# Mutating a minibinder against Trypanosoma acylphosphatase

The target, acylphosphatase from Trypanosoma: MPQTVDQVASSAQNNEGMIVRCHVFVRGRVQGVFFRKHTQKAAEEFGVRGWVRNLPDGRVELMAEGPKQQVANLVKWCNEGSPKSRVEGVDSTTEAEGIEYSFDTFEILR

The starting minibinder, 88 residues long: MSLSLEERLERELRELERLYRRAKRLLERKGVREVDFGYDDAELYIYQAREARRRGRREEPPDDLELILEHKRIVKAIMREVERRYSQ

Backbone model:
């Protein structure tokens, strides 16, 4: 019996907390401009966990884990970057959805 | 006479280098990881700025000066925070 139709519609409003994990690469003038420090601050403000590091090839790499919308907000922030950065591109891949947290904080690596 | 932009940039970069060396020594004495404060960006920036100046290539001058000054402010703030936190 479909007596739960209204309940299904109500429960759809509660998927805001679905945890996703995205792997992100940022290209441009993104090293030596406090990009990692500002990324950590933004991640903490959005409630996103993971890490960020500089790559030897000049890119910034991060792993972002948190509620789907907040991870999307952090990825969007990466297109703006730190005040003195010049972001030329952001490449992101969603690795997992509907997971439990693997990270406790957002850390700067290396 | 006022300094040219080029002379101002060189002076400020030398001052940043001196400040960075002092800050690095302080962090080492206190056993604090440089990466915890994003401190290694100053080292990378200094290297990149010196390489660009040797080759005659630079970012636009106002942005370079502003970036040097921002690094100096942040390195100073990190030193103050480390001294407050770990100097008792």

The site centred on a target loop comprising Gln31, Gly32, Val33 and Phe34, which offered backbone groups and an aromatic ring. Around it lay Asn54, Ile108 and several basic residues, including Arg29, Arg36, Lys37, Lys84 and Arg110. The binder approached mainly with its second and third helices.

All structures and effects described here were predicted by a model, and none was tested experimentally. Each mutant was compared with the parent, meaning the best design up to that point.

## Valine 35 to tryptophan

Val35, in a binder loop, rested against target Arg110. In the predictions, mutating it to tryptophan appeared to be neutral. Trp35 met the same arginine, so the larger ring apparently added little, and valine stayed.

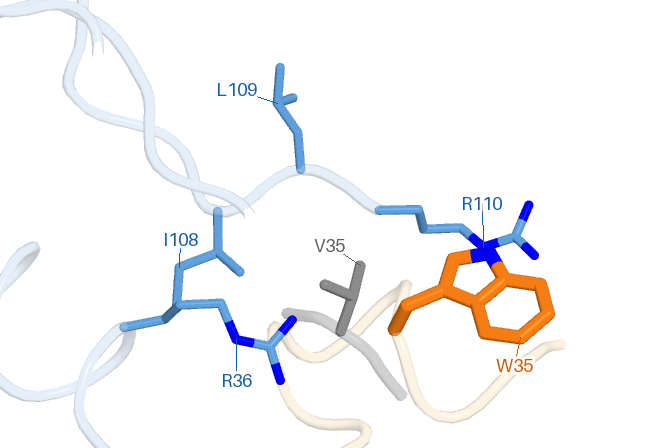
Valine 35 (gray) to tryptophan (orange), with target Arg36, Ile108 and Arg110 (blue). Here and below, any dashes link polar atoms that lie close in one sampled model; the text goes by what most predictions agree on, which may be fewer bonds.

## Phenylalanine 37 to tyrosine

Phe37, in the binder's second helix, only grazed target Lys37. With tyrosine there, predicted binding was enhanced, and this mutant became the parent. Tyr37 lay against target Lys37 and Ile108 and made a backbone hydrogen bond to Arg36. The binder also shifted, and its Asp64 formed a salt bridge with target Lys84, so the benefit may have come partly from repositioning.

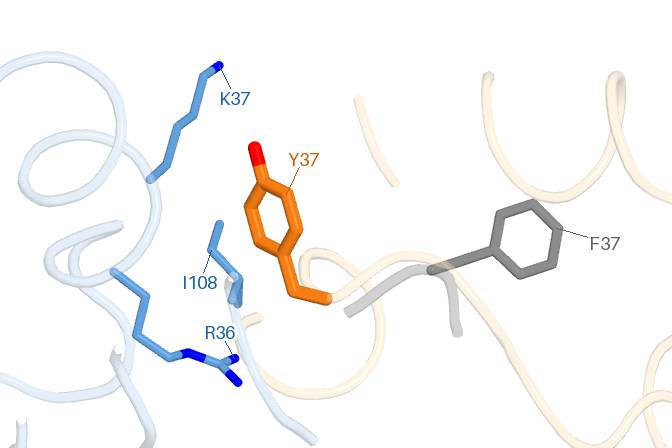
Phenylalanine 37 to tyrosine, with the old binder overlaid on the new pose, beside target Arg36, Lys37 and Ile108.

## Leucine 67 to asparagine

Leu67, in the binder's third helix, nestled against target Val33, Phe34 and Lys84. Once it became asparagine, binding was expected to fall sharply, so leucine was retained. The mutant could not be placed reliably on the target. A polar amide was probably a poor substitute on this hydrophobic patch.

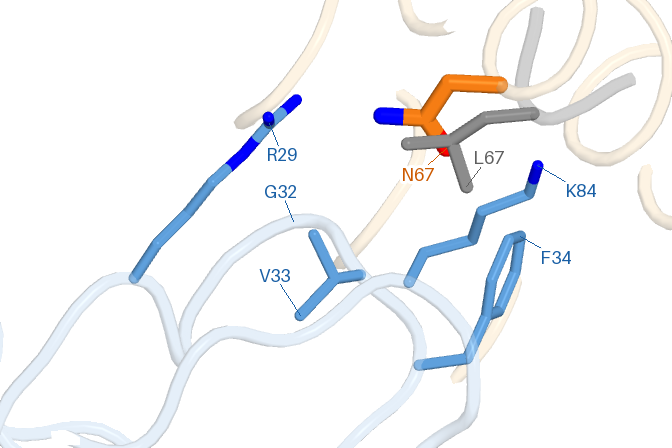
Leucine 67 to asparagine, with target Val33, Phe34 and Lys84.

## Aspartate 64 to leucine

Asp64, in a binder loop, paired with target Lys84. The leucine mutant showed poorer predicted binding and was dropped. Leu64 found no lasting partner, the binder shifted, and its Tyr37 lost hold of target Arg36, Lys37 and Ile108. The charge pair may have helped set the binder's orientation.

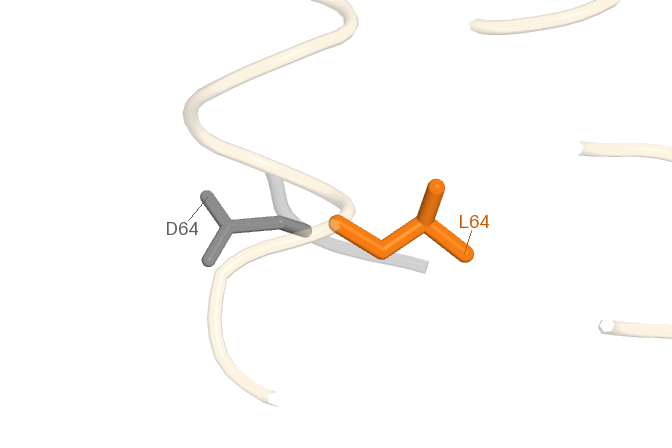
Aspartate 64 to leucine, with the old binder overlaid on the new pose.

## Tyrosine 37 to aspartate

Binder Tyr37 touched target Lys37 and Ile108 and had a backbone hydrogen bond to Arg36. The aspartate mutant showed improved binding in the model and became the parent. Asp37 kept the backbone bond and the Ile108 contact, while neighbouring binder Asp36 gained a salt bridge to target Lys37. The ring was evidently dispensable, and negative charge plausibly suited this basic stretch.

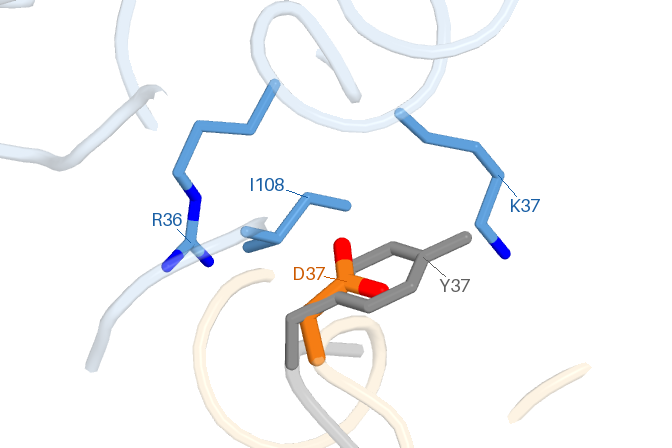
Tyrosine 37 to aspartate, with target Arg36, Lys37 and Ile108.

## Tyrosine 45 to asparagine

Here asparagine replaced Tyr45, which brushed target Gly32 from the binder's second helix. Predicted binding was greatly diminished, and tyrosine stayed. Asn45 hydrogen-bonded to the Gly32 backbone, while binder Asp41 exchanged its packing against target Phe34 for a bond to that residue's backbone. The tyrosine ring may have supported local packing that new hydrogen bonds could not replace.

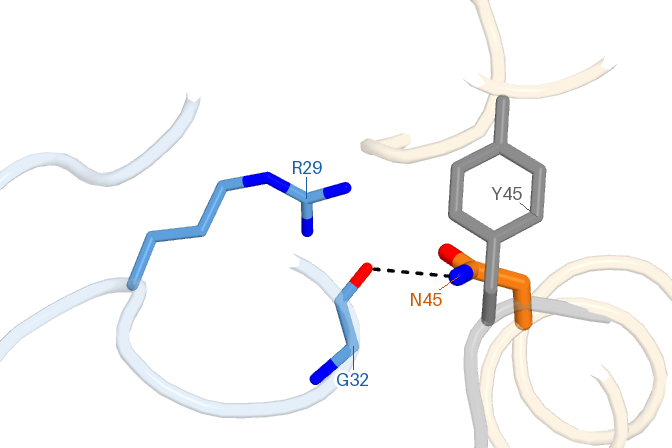
Tyrosine 45 to asparagine, with target Arg29 and Gly32.

## Leucine 44 to aspartate, proline 61 to glutamate and histidine 71 to glutamine

In the binder, second-helix Leu44 lightly touched target Gln31, Gly32 and Asn54, and loop residue Pro61 grazed target Arg29. Third-helix His71 bonded to the target's Gly32 backbone and leaned on Phe34. Together, the mutations appeared to compromise modelled binding severely, and none was kept.

Yet Asp44 gained a salt bridge to target Arg36 and a hydrogen bond to Asn54, Glu61 paired with target Arg29 and Arg86, and Gln71 preserved histidine's contacts. Binder Asp64 switched from target Lys84 to Arg29. Stripping water from the new charges may have cost more than pairing returned, but no single mutation could be blamed.

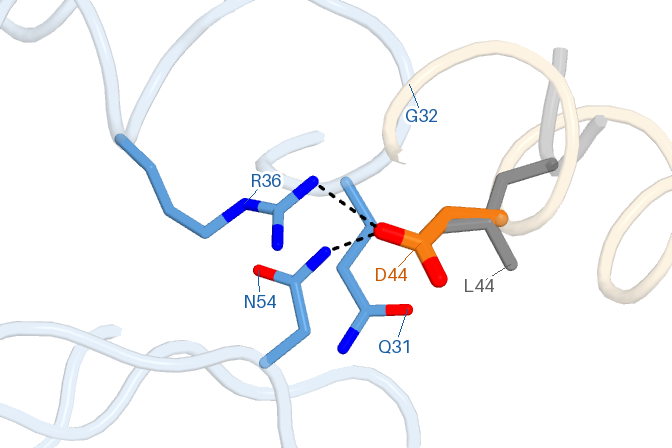
Leucine 44 to aspartate, with target Gln31, Gly32, Arg36 and Asn54.

## Aspartate 41 to tyrosine

Asp41, in the binder's second helix, formed a salt bridge with target Arg36 and touched Phe34. With tyrosine substituted, computed binding was drastically reduced, so aspartate remained. No dependable bound arrangement emerged. The mutation removed a complementary charge and probably crowded a closely fitted spot.

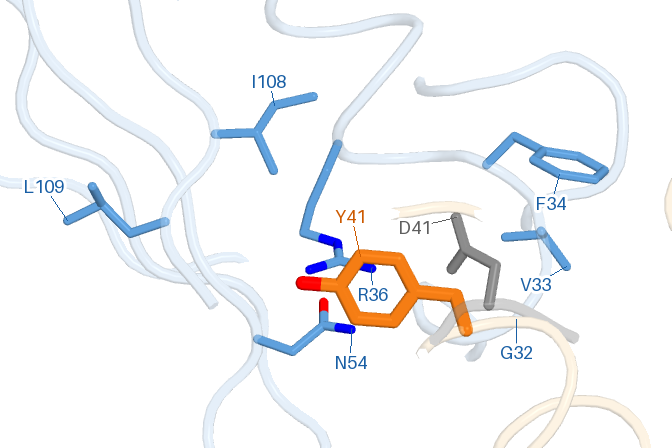
Aspartate 41 to tyrosine, overlaid on the parent's pose, with target Gly32, Phe34 and Arg36.

## Isoleucine 74 to alanine

Ile74, in the binder's third helix, lay against target Phe34. Once it was trimmed to alanine, binding was expected to increase, and the mutation was carried forward. Ala74 still touched Phe34. The unchanged contacts did not explain the gain, although a methyl group may have left the ring more room.

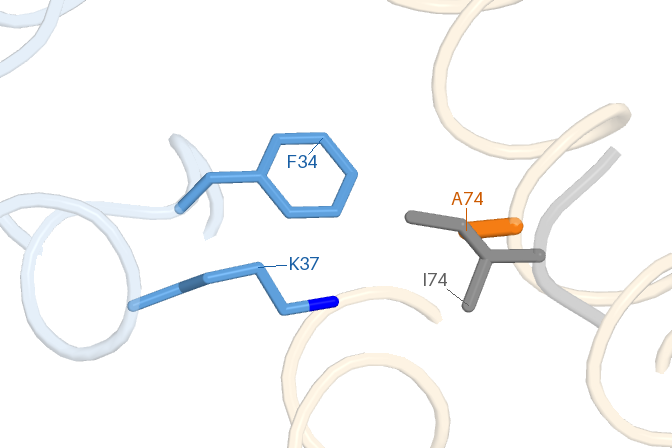
Isoleucine 74 to alanine, with target Phe34 and Lys37.

## Leucine 44 to alanine

Binder Leu44 skimmed target Gln31, Gly32 and Asn54. The alanine mutant showed weaker predicted binding and was set aside. Ala44 kept those light contacts, binder Asp41 gained bonds to the target backbone at Val33 and Phe34, and binder Tyr45 settled against Gly32. These changes did not account for the loss; leucine's bulk perhaps shielded the interface from water.

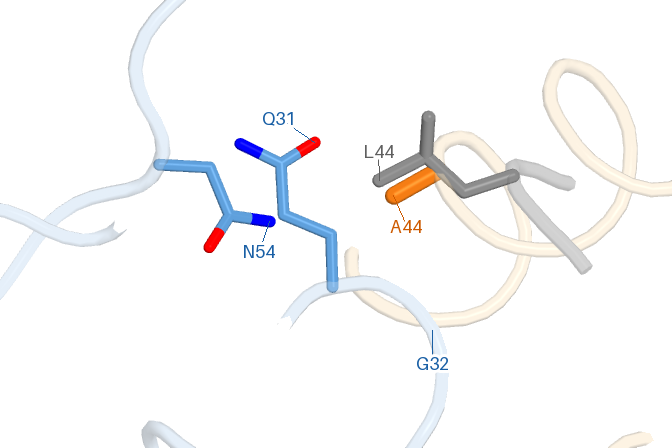
Leucine 44 to alanine, with target Gln31, Gly32 and Asn54.

## Arginine 8 to glutamate

Arg8, in the binder's first helix, had no persistent target contact. The glutamate mutant showed essentially unchanged binding in the model and was not adopted. Glu8 also lacked a partner, though binder Gln48 gained a bond to the target's Gln31 backbone. The reversed charge was probably too remote to matter.

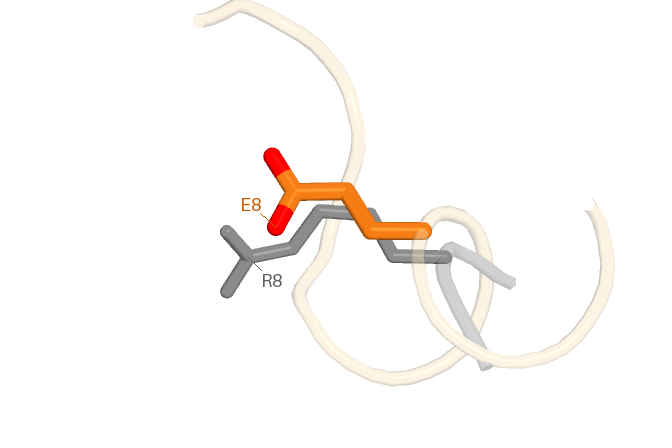
Arginine 8 to glutamate, with no target residue near enough to draw.

## Glutamate 70 to phenylalanine

Here phenylalanine replaced Glu70, which rested on target Phe34 from the binder's third helix. Modelled binding was strongly diminished, and glutamate stayed. Phe70 touched the same ring, so the contacts left the loss unexplained. Added bulk, or the removal of negative charge near target Lys84, may have contributed.

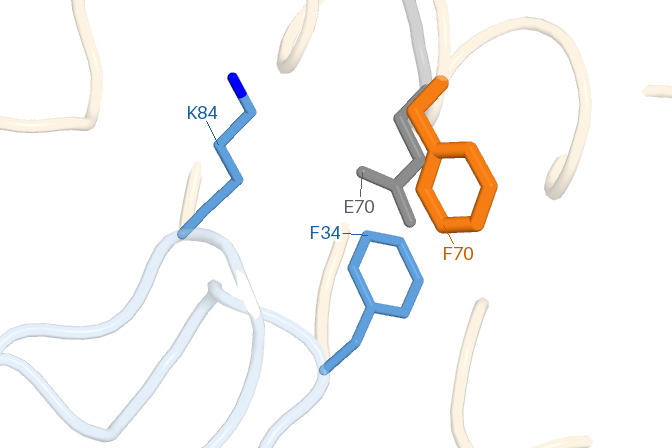
Glutamate 70 to phenylalanine, with target Phe34 and Lys84.

## Glutamine 48 to lysine

Gln48, in the binder's second helix, just reached target Gln31 and Gly32. Lysine appeared neutral for predicted binding, and the parent stood. Lys48 only brushed Gln31, while binder Tyr45 came to rest against Gly32. Such a peripheral side chain could probably keep its charge in water.

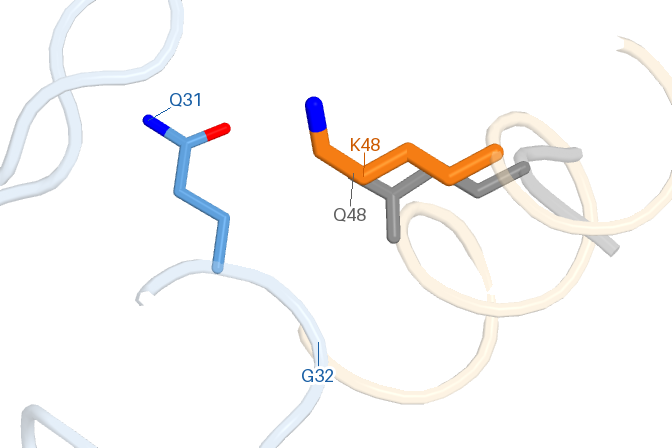
Glutamine 48 to lysine, with target Gln31 and Gly32.

## Aspartate 64 to threonine

Binder Asp64 still formed its salt bridge with target Lys84. With threonine in its place, predicted binding was reduced, and aspartate was kept. Thr64 made no stable contact, binder Glu70 replaced Glu66 as a partner of Lys84, and binder Pro61 met target Arg29. Since neither leucine nor polar threonine matched aspartate, the charge itself likely mattered.

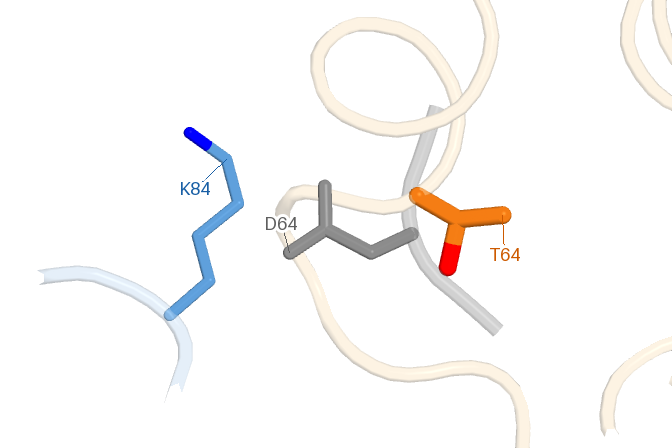
Aspartate 64 to threonine, with target Lys84.

## Glutamine 48 to arginine

Binder Gln48 made only glancing contact with target Gln31 and Gly32. Once arginine was introduced, binding was expected to stay level with the parent, which was retained. Arg48 grazed target Arg29 and Gln31. As with lysine, this suggested a tolerant position on the rim.

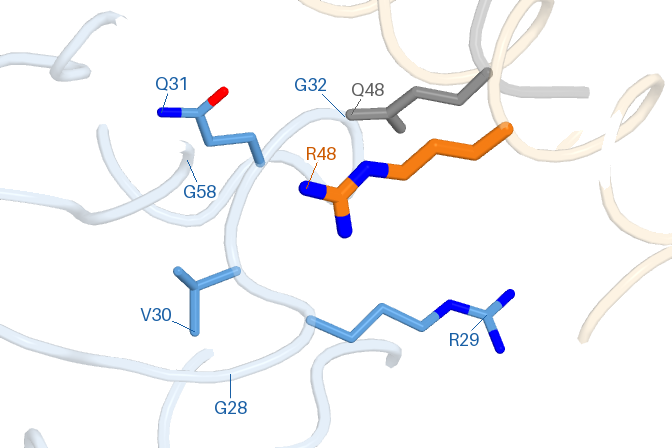
Glutamine 48 to arginine, with target Arg29, Gln31 and Gly32.

## Histidine 71 to phenylalanine

Binder His71 hydrogen-bonded to the target's Gly32 backbone and touched Phe34. The phenylalanine mutant showed poorer computed binding and was discarded. Phe71 lay against both residues, but its ring could not supply the hydrogen bond, a likely reason for the decline. Among other rearrangements, binder Asp37 and Asp41 changed their backbone hydrogen-bond partners.

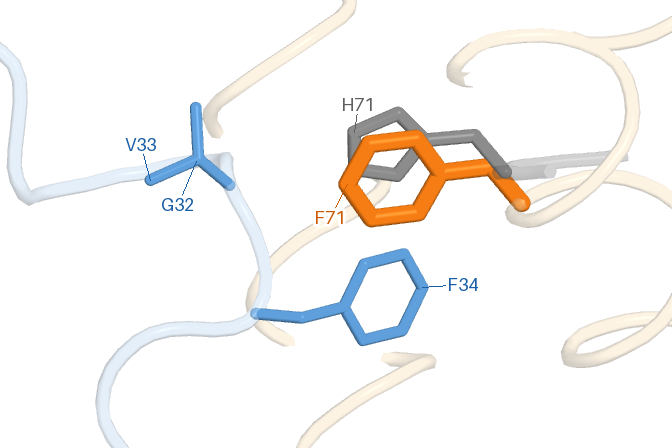
Histidine 71 to phenylalanine, with target Gly32, Val33 and Phe34.

## Aspartate 36 to asparagine

In this parent, binder loop residue Asp36 held no consistent target contact. The asparagine mutant showed reduced binding in the model, so aspartate remained. Asn36 was likewise unpaired, and binder Asp41 gained a bond to the target's Phe34 backbone. Because asparagine is similar in shape but neutral, lost attraction to nearby target Lys37 was a plausible cause.

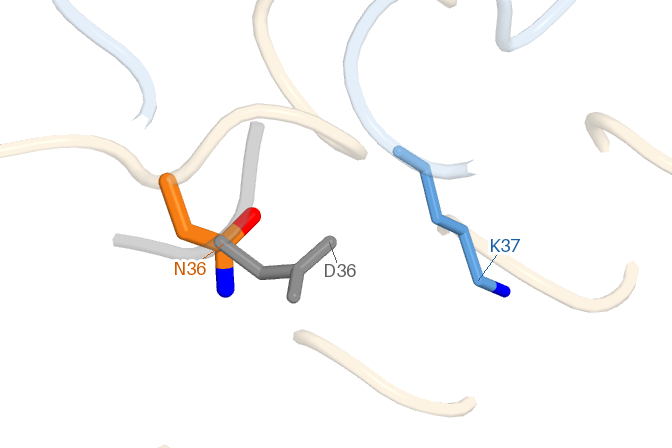
Aspartate 36 to asparagine, with target Lys37.

## Leucine 5 to glutamate, leucine 27 to isoleucine and tyrosine 47 to arginine

Here the binder's Leu5 and Leu27, in the first helix, and Tyr47, in the second, were mutated together; none had steadily touched the target. Predicted binding was enhanced, and all three mutations were kept. The new residues also lacked lasting contacts, but binder Asp37 gained a salt bridge to target Lys37. The effect was presumably indirect and could not be assigned to any one mutation.

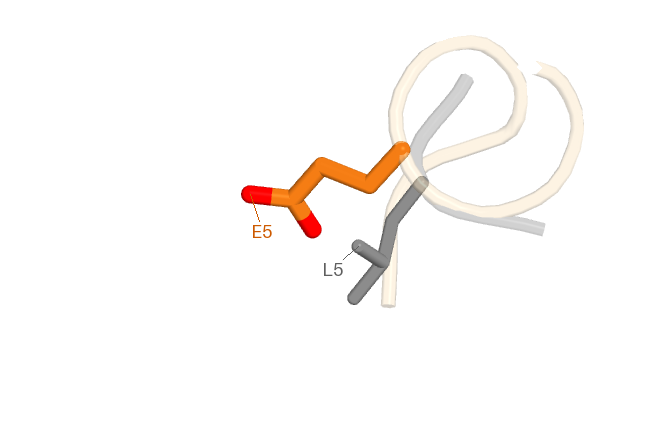
Leucine 5 to glutamate, with no target residue near enough to draw.

## The resulting design and the target's preferences

The best design overall was this last mutant: MSLSEEERLERELRELERLYRRAKRLIERKGVREVDDGYDDAELYIRQAREARRRGRREEPPDDLELILEHKRAVKAIMREVERRYSQ

It carried leucine 5 to glutamate, leucine 27 to isoleucine, phenylalanine 37 to aspartate (by way of tyrosine), tyrosine 47 to arginine and isoleucine 74 to alanine. Its interface was modelled with confidence, and it was predicted to bind far better than the starting design.

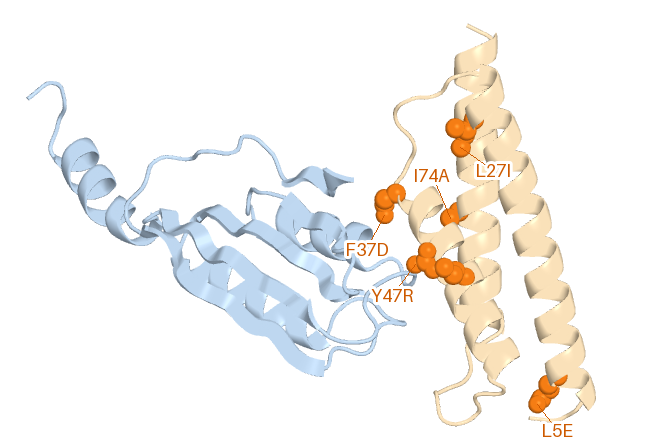
The final complex, with the target pale blue, the binder pale orange and side chains that differ from the start as orange spheres.

The predictions favored a close fit around target Gly32 and Phe34. On the binder, that meant hydrophobic Leu67, a hydrogen-bonding side chain such as histidine at 71, glutamate at 70 and a small residue at 74. Leu44 and Tyr45 were worth preserving despite their light contacts.

Around that core, the predictions favored acidic binder residues facing the target's basic ones: Asp41 for Arg36, Asp36 and Asp37 for Lys37, and Asp64 for Lys84. Binder Asp40 and Glu66 also paired with target Arg110 and Lys84, respectively, but were never mutated. The substitutions tried at binder positions 8, 35 and 48 made little difference.

The models argued against aromatic replacements at binder positions 41 and 70, phenylalanine at 71, a polar residue at 67, shrinking 44 or 45, and neutralizing 36 or 64. They also gave no reason to trust a new hydrogen bond or salt bridge on its own, since several mutants gained one and still lost predicted affinity.